Interviewer: How does a nanobody grip a surface where greasy, aromatic side chains lie among charged and polar ones? That is the problem at this site on a type II toxin-antitoxin system HicA family toxin from Bacteroidota.

The target sequence is: MKSSELLKRLQRDGWYIAEQQPGSHFLMCHPTKKAPTPTGCISVTFHGSSEVGKGLASKLLKQAGLK

The starting nanobody is: EVQLVESGGGVVQPGGSLRLSCAASGFFVELFNLYWYRQAAGIERELIASITVFDDTYYVDSVKGRFTISRDNSENTMYLQMNSLRAEDTGLYYCARPKESRPGDLGGTNEEYHYWGQGTLVTVSS

Designer: It has to cover the greasy parts while leaving polar groups with partners or water. Every structure and binding outcome here comes from computation, not measurement. Numbering runs sequentially along each chain, not by an antibody scheme.

Interviewer: The first round is L31Q in CDR1. The leucine touches target L7, I17, F26 and F46, with a backbone hydrogen bond to target Q11. What happens?

Designer: Predicted binding is about the same, so the start remains the working design. Glutamine keeps all but the I17 contact, and binder F28 picks up target H47 and G48, which may compensate.

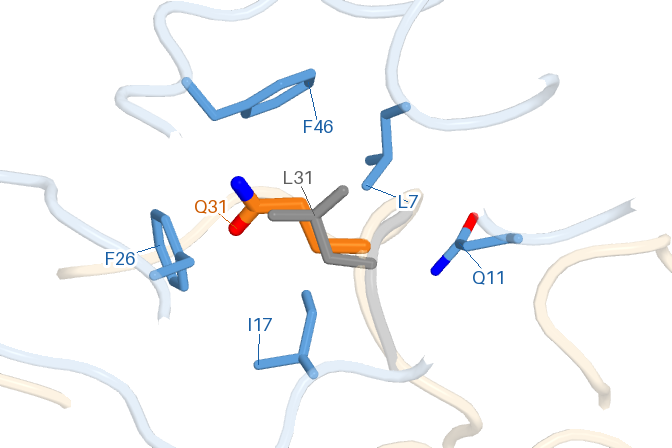
L31Q among target L7, I17, F26 and F46, with the old side chain gray, the new one orange and target residues blue. Throughout, dashed lines are the polar contacts of just the one model drawn; the description keeps to bonds found in a majority of the models.

Interviewer: What about E100R in CDR3, where glutamate rests on target A18?

Designer: Predicted binding is essentially unchanged, and E100 stays. Arginine also rests on A18 and hydrogen-bonds to its backbone. Charge seems to matter little here.

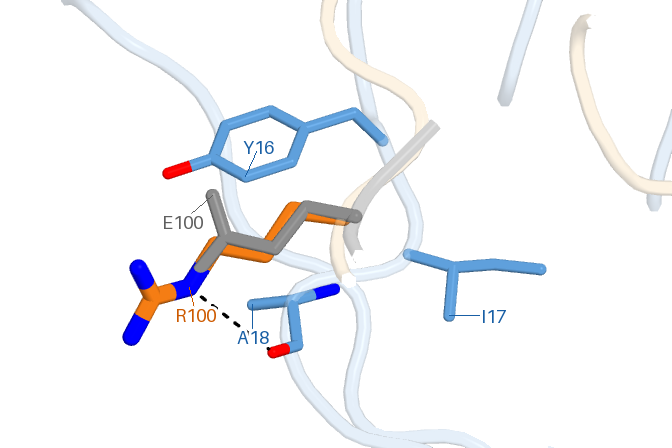
E100R beside target Y16, I17 and A18.

Interviewer: Next door, binder S101 bonds backbone to backbone with I17, on a target strand. How does S101M fare?

Designer: It weakens predicted binding and is dropped. Methionine keeps the bond and adds packing against I17, so the contacts don't explain the loss.

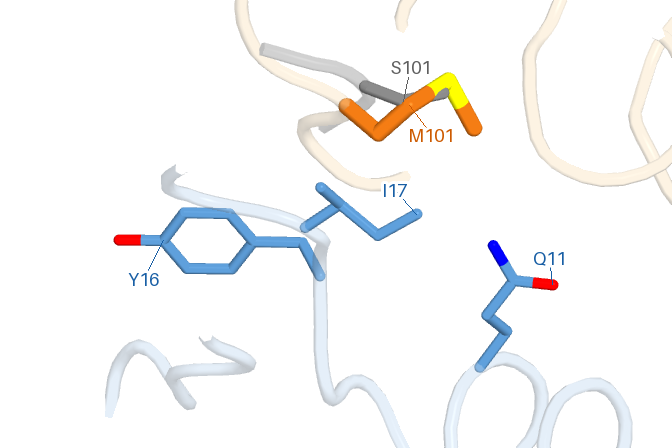
S101M near target Q11, Y16 and I17.

Interviewer: This round combines D56N, S101N and R102H. D56 in CDR2 has no steady contact, S101 has that backbone bond, and R102 lies against target Y16 and hydrogen-bonds to it.

Designer: Predicted binding is stronger, and all three enter the working design. N101 keeps the backbone bond, packs against target I17 and hydrogen-bonds to target Q11. H102 retains only the packing, and N56 still has no steady partner. Binder V53 and P103 gain packing with target K8 and Q11 respectively, while binder L31 leaves I17. Asparagine's bridge from strand to helix may help, but no edit is isolated.

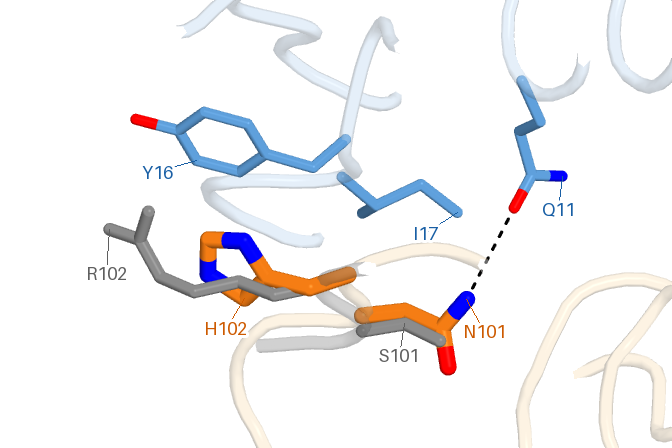
S101N and R102H with target Q11, Y16 and I17.

Interviewer: P103 in CDR3 now sits against target Q11, W15 and Y16. What does P103Y do?

Designer: Predicted binding is weaker, so proline stays. Tyrosine trades those partners for target R12, and binder V53 loses target Q11, though binder E30 and F54 gain contact with target K8. The compact proline ring probably fits this spot better.

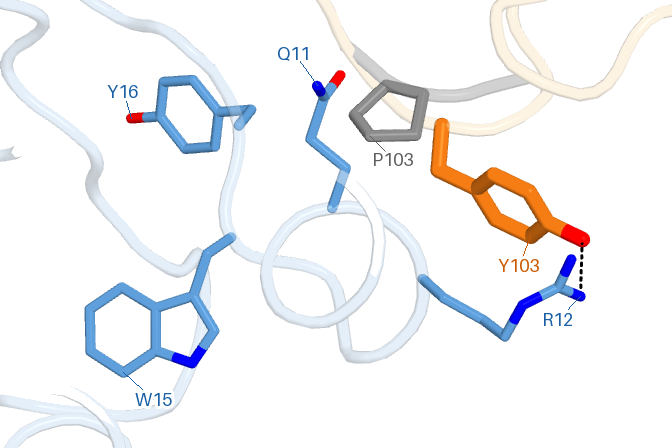
P103Y with target Q11, R12, W15 and Y16.

Interviewer: And F54N in CDR2, where the ring leans on Q11 and R12 of the target helix?

Designer: The prediction is for weaker binding, and F54 remains. Asparagine only grazes R12, and binder V53 stops packing against target K8. A small amide probably cannot cover those long side chains as a ring does.

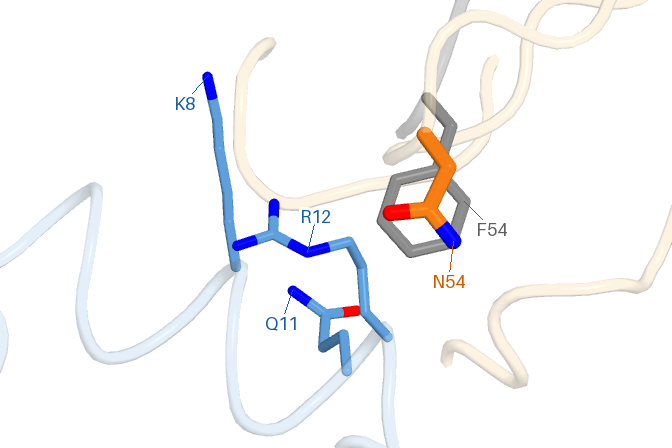
F54N beside target K8, Q11 and R12.

Interviewer: Back in CDR1, F28 touches target F46. What comes of F28P?

Designer: Stronger predicted binding, and proline joins the working design. It meets both target F26 and F46, and binder E30 gains contact with target K8. Proline may nestle against the aromatic rings while steadying the loop.

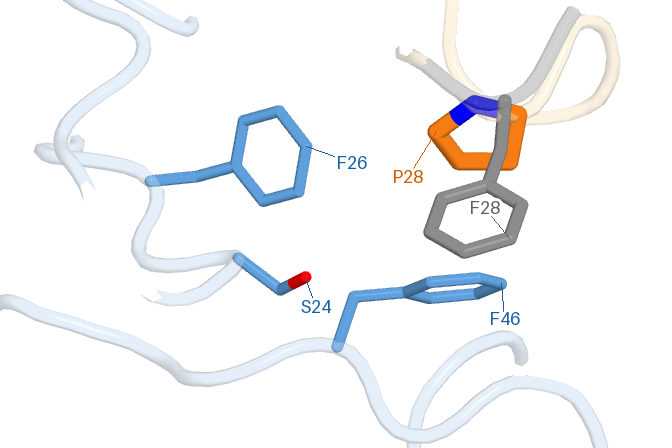
F28P near target S24, F26 and F46.

Interviewer: T52 in CDR2 has no steady target contact. How about T52D?

Designer: Predicted binding is stronger, so it is carried forward. Aspartate has no steady contact either. Binder L31 and P103 settle against target F26 and W15 respectively, while binder E30 leaves target K8 and L31 loses its backbone bond to target Q11. Attraction to the positively charged helix is possible, but the contacts give no clear explanation.

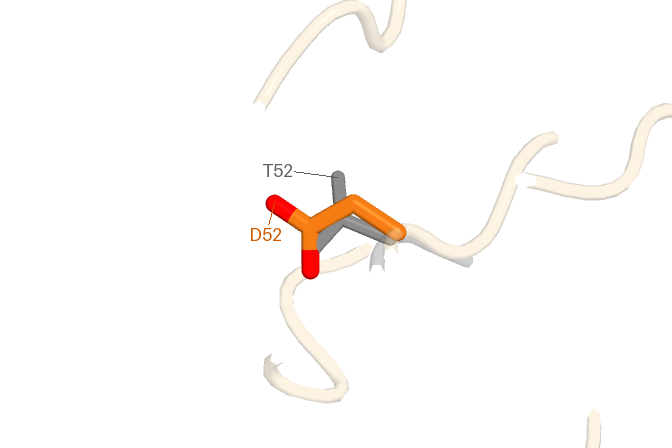
T52D, with no target residue close enough to be drawn.

Interviewer: Now F32W, N101S and H102R come together. F32 in CDR1 touches target I17 and F26, N101 links target Q11 and I17, and H102 rests on target Y16.

Designer: The set gives weaker predicted binding and is discarded. W32 keeps the same partners and R102 adds a hydrogen bond to Y16, but S101 lacks the one to Q11. Binder L31 shifts from target F26 to I17 and binder P103 loses target W15, although CDR1 gains backbone bonds to the helix. Losing asparagine's bond may contribute, but the causes can't be separated.

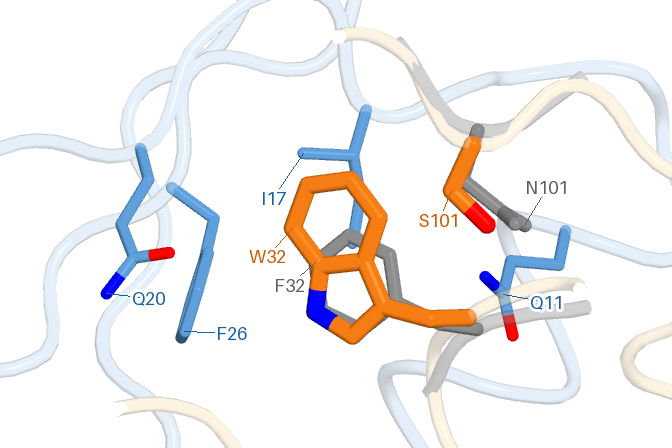
N101S and F32W with target Q11, I17, Q20 and F26.

Interviewer: What about P28F, replacing the proline that touches target F26 and F46?

Designer: Predicted binding weakens, so P28 stays. Phenylalanine reaches only F46, which supports a role for the F26 contact or for proline's stiffness.

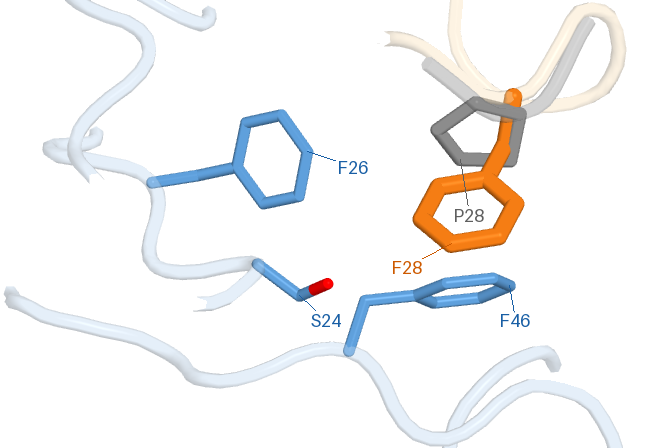
P28F near target S24, F26 and F46.

Interviewer: L31 currently lies against target L7, F26 and F46. What follows from L31N?

Designer: Predicted binding is far weaker, and the edit is rejected. No reliable bound arrangement emerges, so there are no contacts to read. A short polar group probably suits this greasy patch poorly. Glutamine, tolerated in the starting design, has an extra carbon for reach and packing.

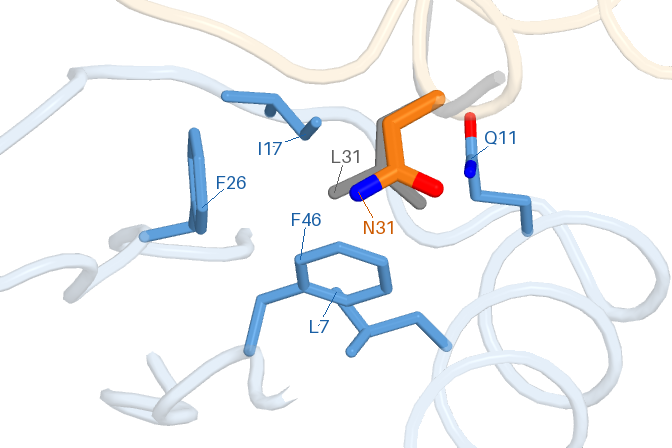
L31N laid onto the earlier design's pose, among target L7, I17, F26 and F46.

Interviewer: Then N101D? Asparagine hydrogen-bonds to target Q11, and has both packing and a backbone bond with target I17.

Designer: Binding is predicted to be weaker, and N101 is retained. Aspartate keeps only the backbone bond, although binder L31 regains its own to Q11. Since the two side chains are nearly the same size, the neutral amide, which can donate a hydrogen bond, seems to matter.

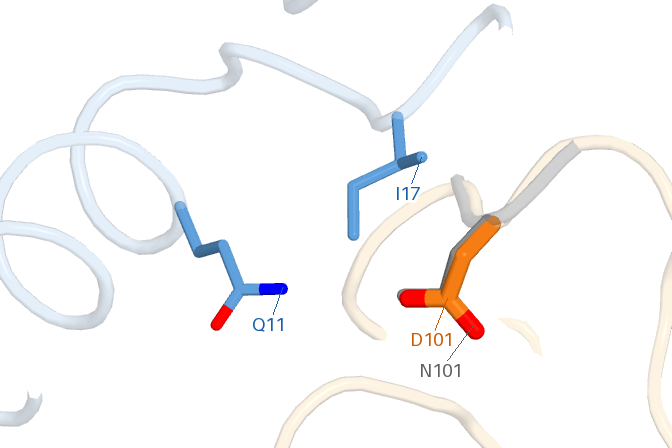
N101D beside target Q11 and I17.

Interviewer: F54W puts a larger ring where phenylalanine meets target Q11 and R12. What is the result?

Designer: Weaker predicted binding, so the working design is unchanged. Tryptophan has the same partners, binder E30 gains a salt bridge to target K8, and binder L31 a backbone bond to Q11. These contacts don't account for the decline.

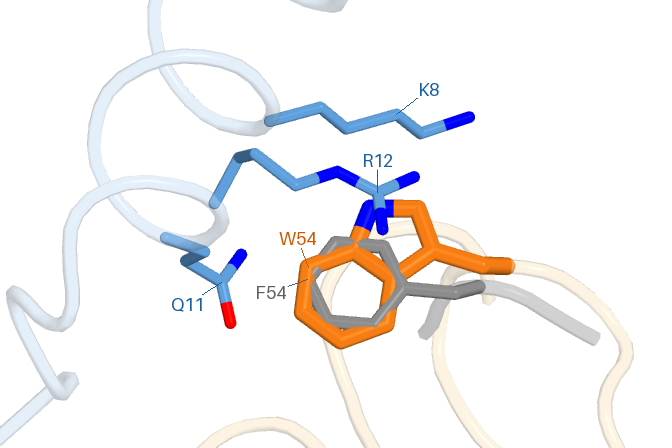
F54W beside target K8, Q11 and R12.

Interviewer: How does L31Y do in leucine's place against target L7, F26 and F46?

Designer: Predicted binding comes out weaker, and leucine stays. Tyrosine touches target S4, L7, K8 and F26 and hydrogen-bonds to the S4 backbone, but misses F46. Despite added backbone bonds to the helix, binder E30 also loses F46, and binder N101 loses its bond to target Q11. The bulkier ring may displace its neighbours.

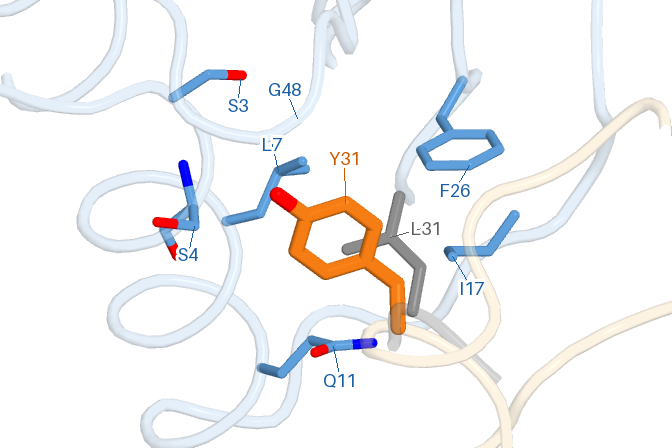
L31Y with target S4, L7, Q11 and F26.

Interviewer: F27 in CDR1 only brushes target Q20. What about F27H?

Designer: It makes predicted binding weaker and isn't kept. Histidine brushes Q20 too, and binder L31 gains target I17, so the contacts offer no reason. Phenylalanine might support the loop's shape.

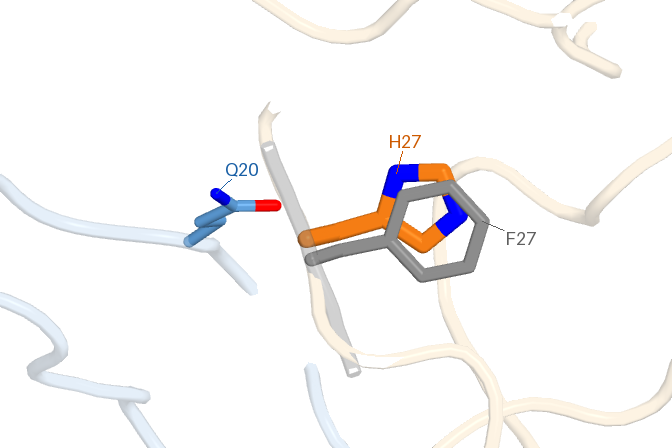
F27H near target Q20.

Interviewer: Next are P28I, F32W and H102Y together. P28 touches target F26 and F46, F32 touches target I17 and F26, and H102 touches target Y16.

Designer: Predicted binding is much weaker, and none is adopted. I28 keeps only F46, W32 meets target I17 and Q20, and Y102 stays on Y16. Binder E30 exchanges target F46 for a salt bridge with target K8. Both edited CDR1 positions lose target F26, a plausible cause, though no single edit can be blamed.

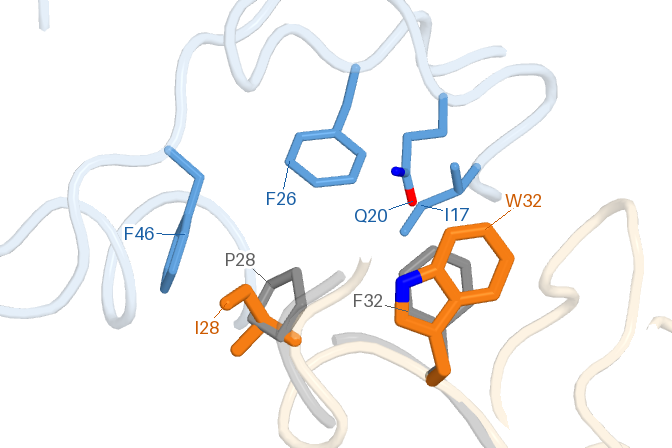
F32W and P28I with target I17, Q20, F26 and F46.

Interviewer: What of P28A, F32D and F54E? Between them, P28 and F32 cover target I17, F26 and F46, while F54 covers target Q11 and R12.

Designer: Far weaker binding is predicted, so the set is dropped. The model finds no dependable placement on the target. Replacing rings with a methyl group and acids probably removes too much hydrophobic surface.

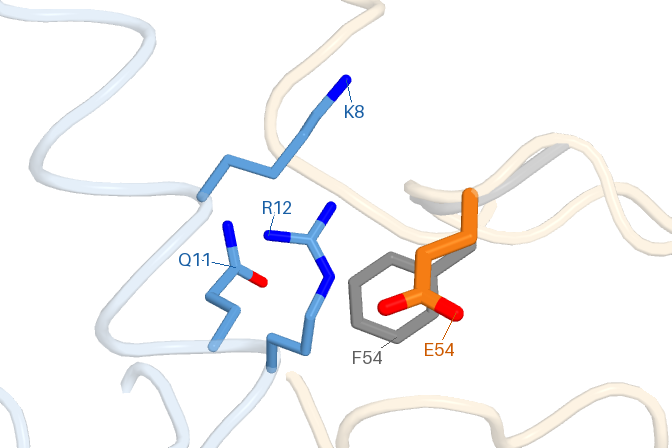
F54E laid onto the earlier design's pose, beside target K8, Q11 and R12.

Interviewer: And E30W, L31Y and E100W? E30 touches target F46, L31 touches target L7, F26 and F46, and E100 touches target A18.

Designer: Together they leave predicted binding far weaker, and the working design stands. W30 moves to target S4, Y31 keeps leucine's partners and adds target I17, and W100 stays on A18. The contacts hardly explain so large a loss. Crowding or the removal of negative charge might contribute.

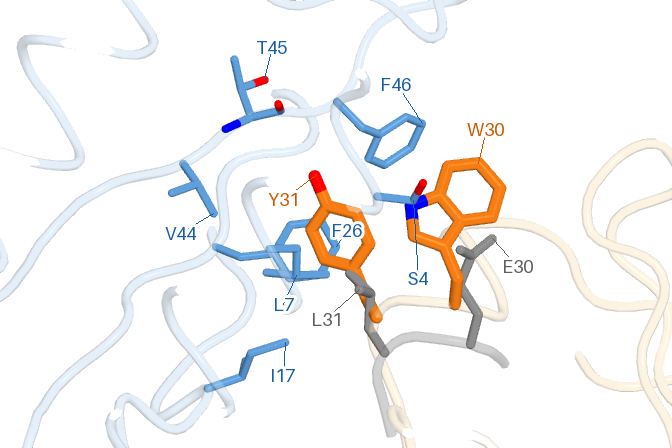
L31Y and E30W with target S4, L7, I17, F26 and F46.

Interviewer: Which design is best overall?

Designer: The one carrying F28P, T52D, D56N, S101N and R102H. Its predicted binding is far stronger than the start's, and its interface is modelled with confidence.

Its sequence is: EVQLVESGGGVVQPGGSLRLSCAASGFPVELFNLYWYRQAAGIERELIASIDVFDNTYYVDSVKGRFTISRDNSENTMYLQMNSLRAEDTGLYYCARPKENHPGDLGGTNEEYHYWGQGTLVTVSS

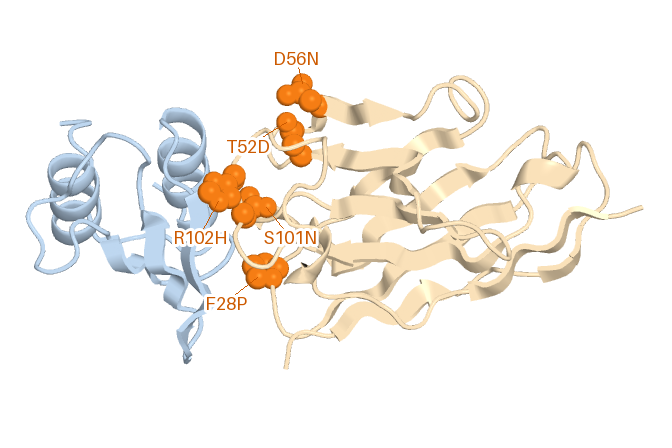
The whole final complex, with the target pale blue, the binder pale orange and side chains that differ from the start as orange spheres.

Interviewer: So what does this target want from a binder?

Designer: The predictions favor closely fitted hydrophobic side chains over target L7, I17, F26 and F46: proline at binder position 28, leucine at 31 and phenylalanine at 32. On the target helix, binder V53 meets Q11, and F54 covers Q11 and R12, where phenylalanine is preferred to asparagine or tryptophan.

In CDR3 they favor a neutral amide at 101, linking target Q11 and I17, and proline at 103 against target Q11, W15 and Y16, with binder H102 also on Y16. Binder R97 and the backbone of binder G26 hydrogen-bond to target Q20. Binder D52 and F27 are preferred despite little or no direct contact.

They disfavor a short polar side chain at binder position 31, an acid or methionine at 101, and extra bulk at 28, 31, 54 or 103, even when the larger side chain brings new contacts.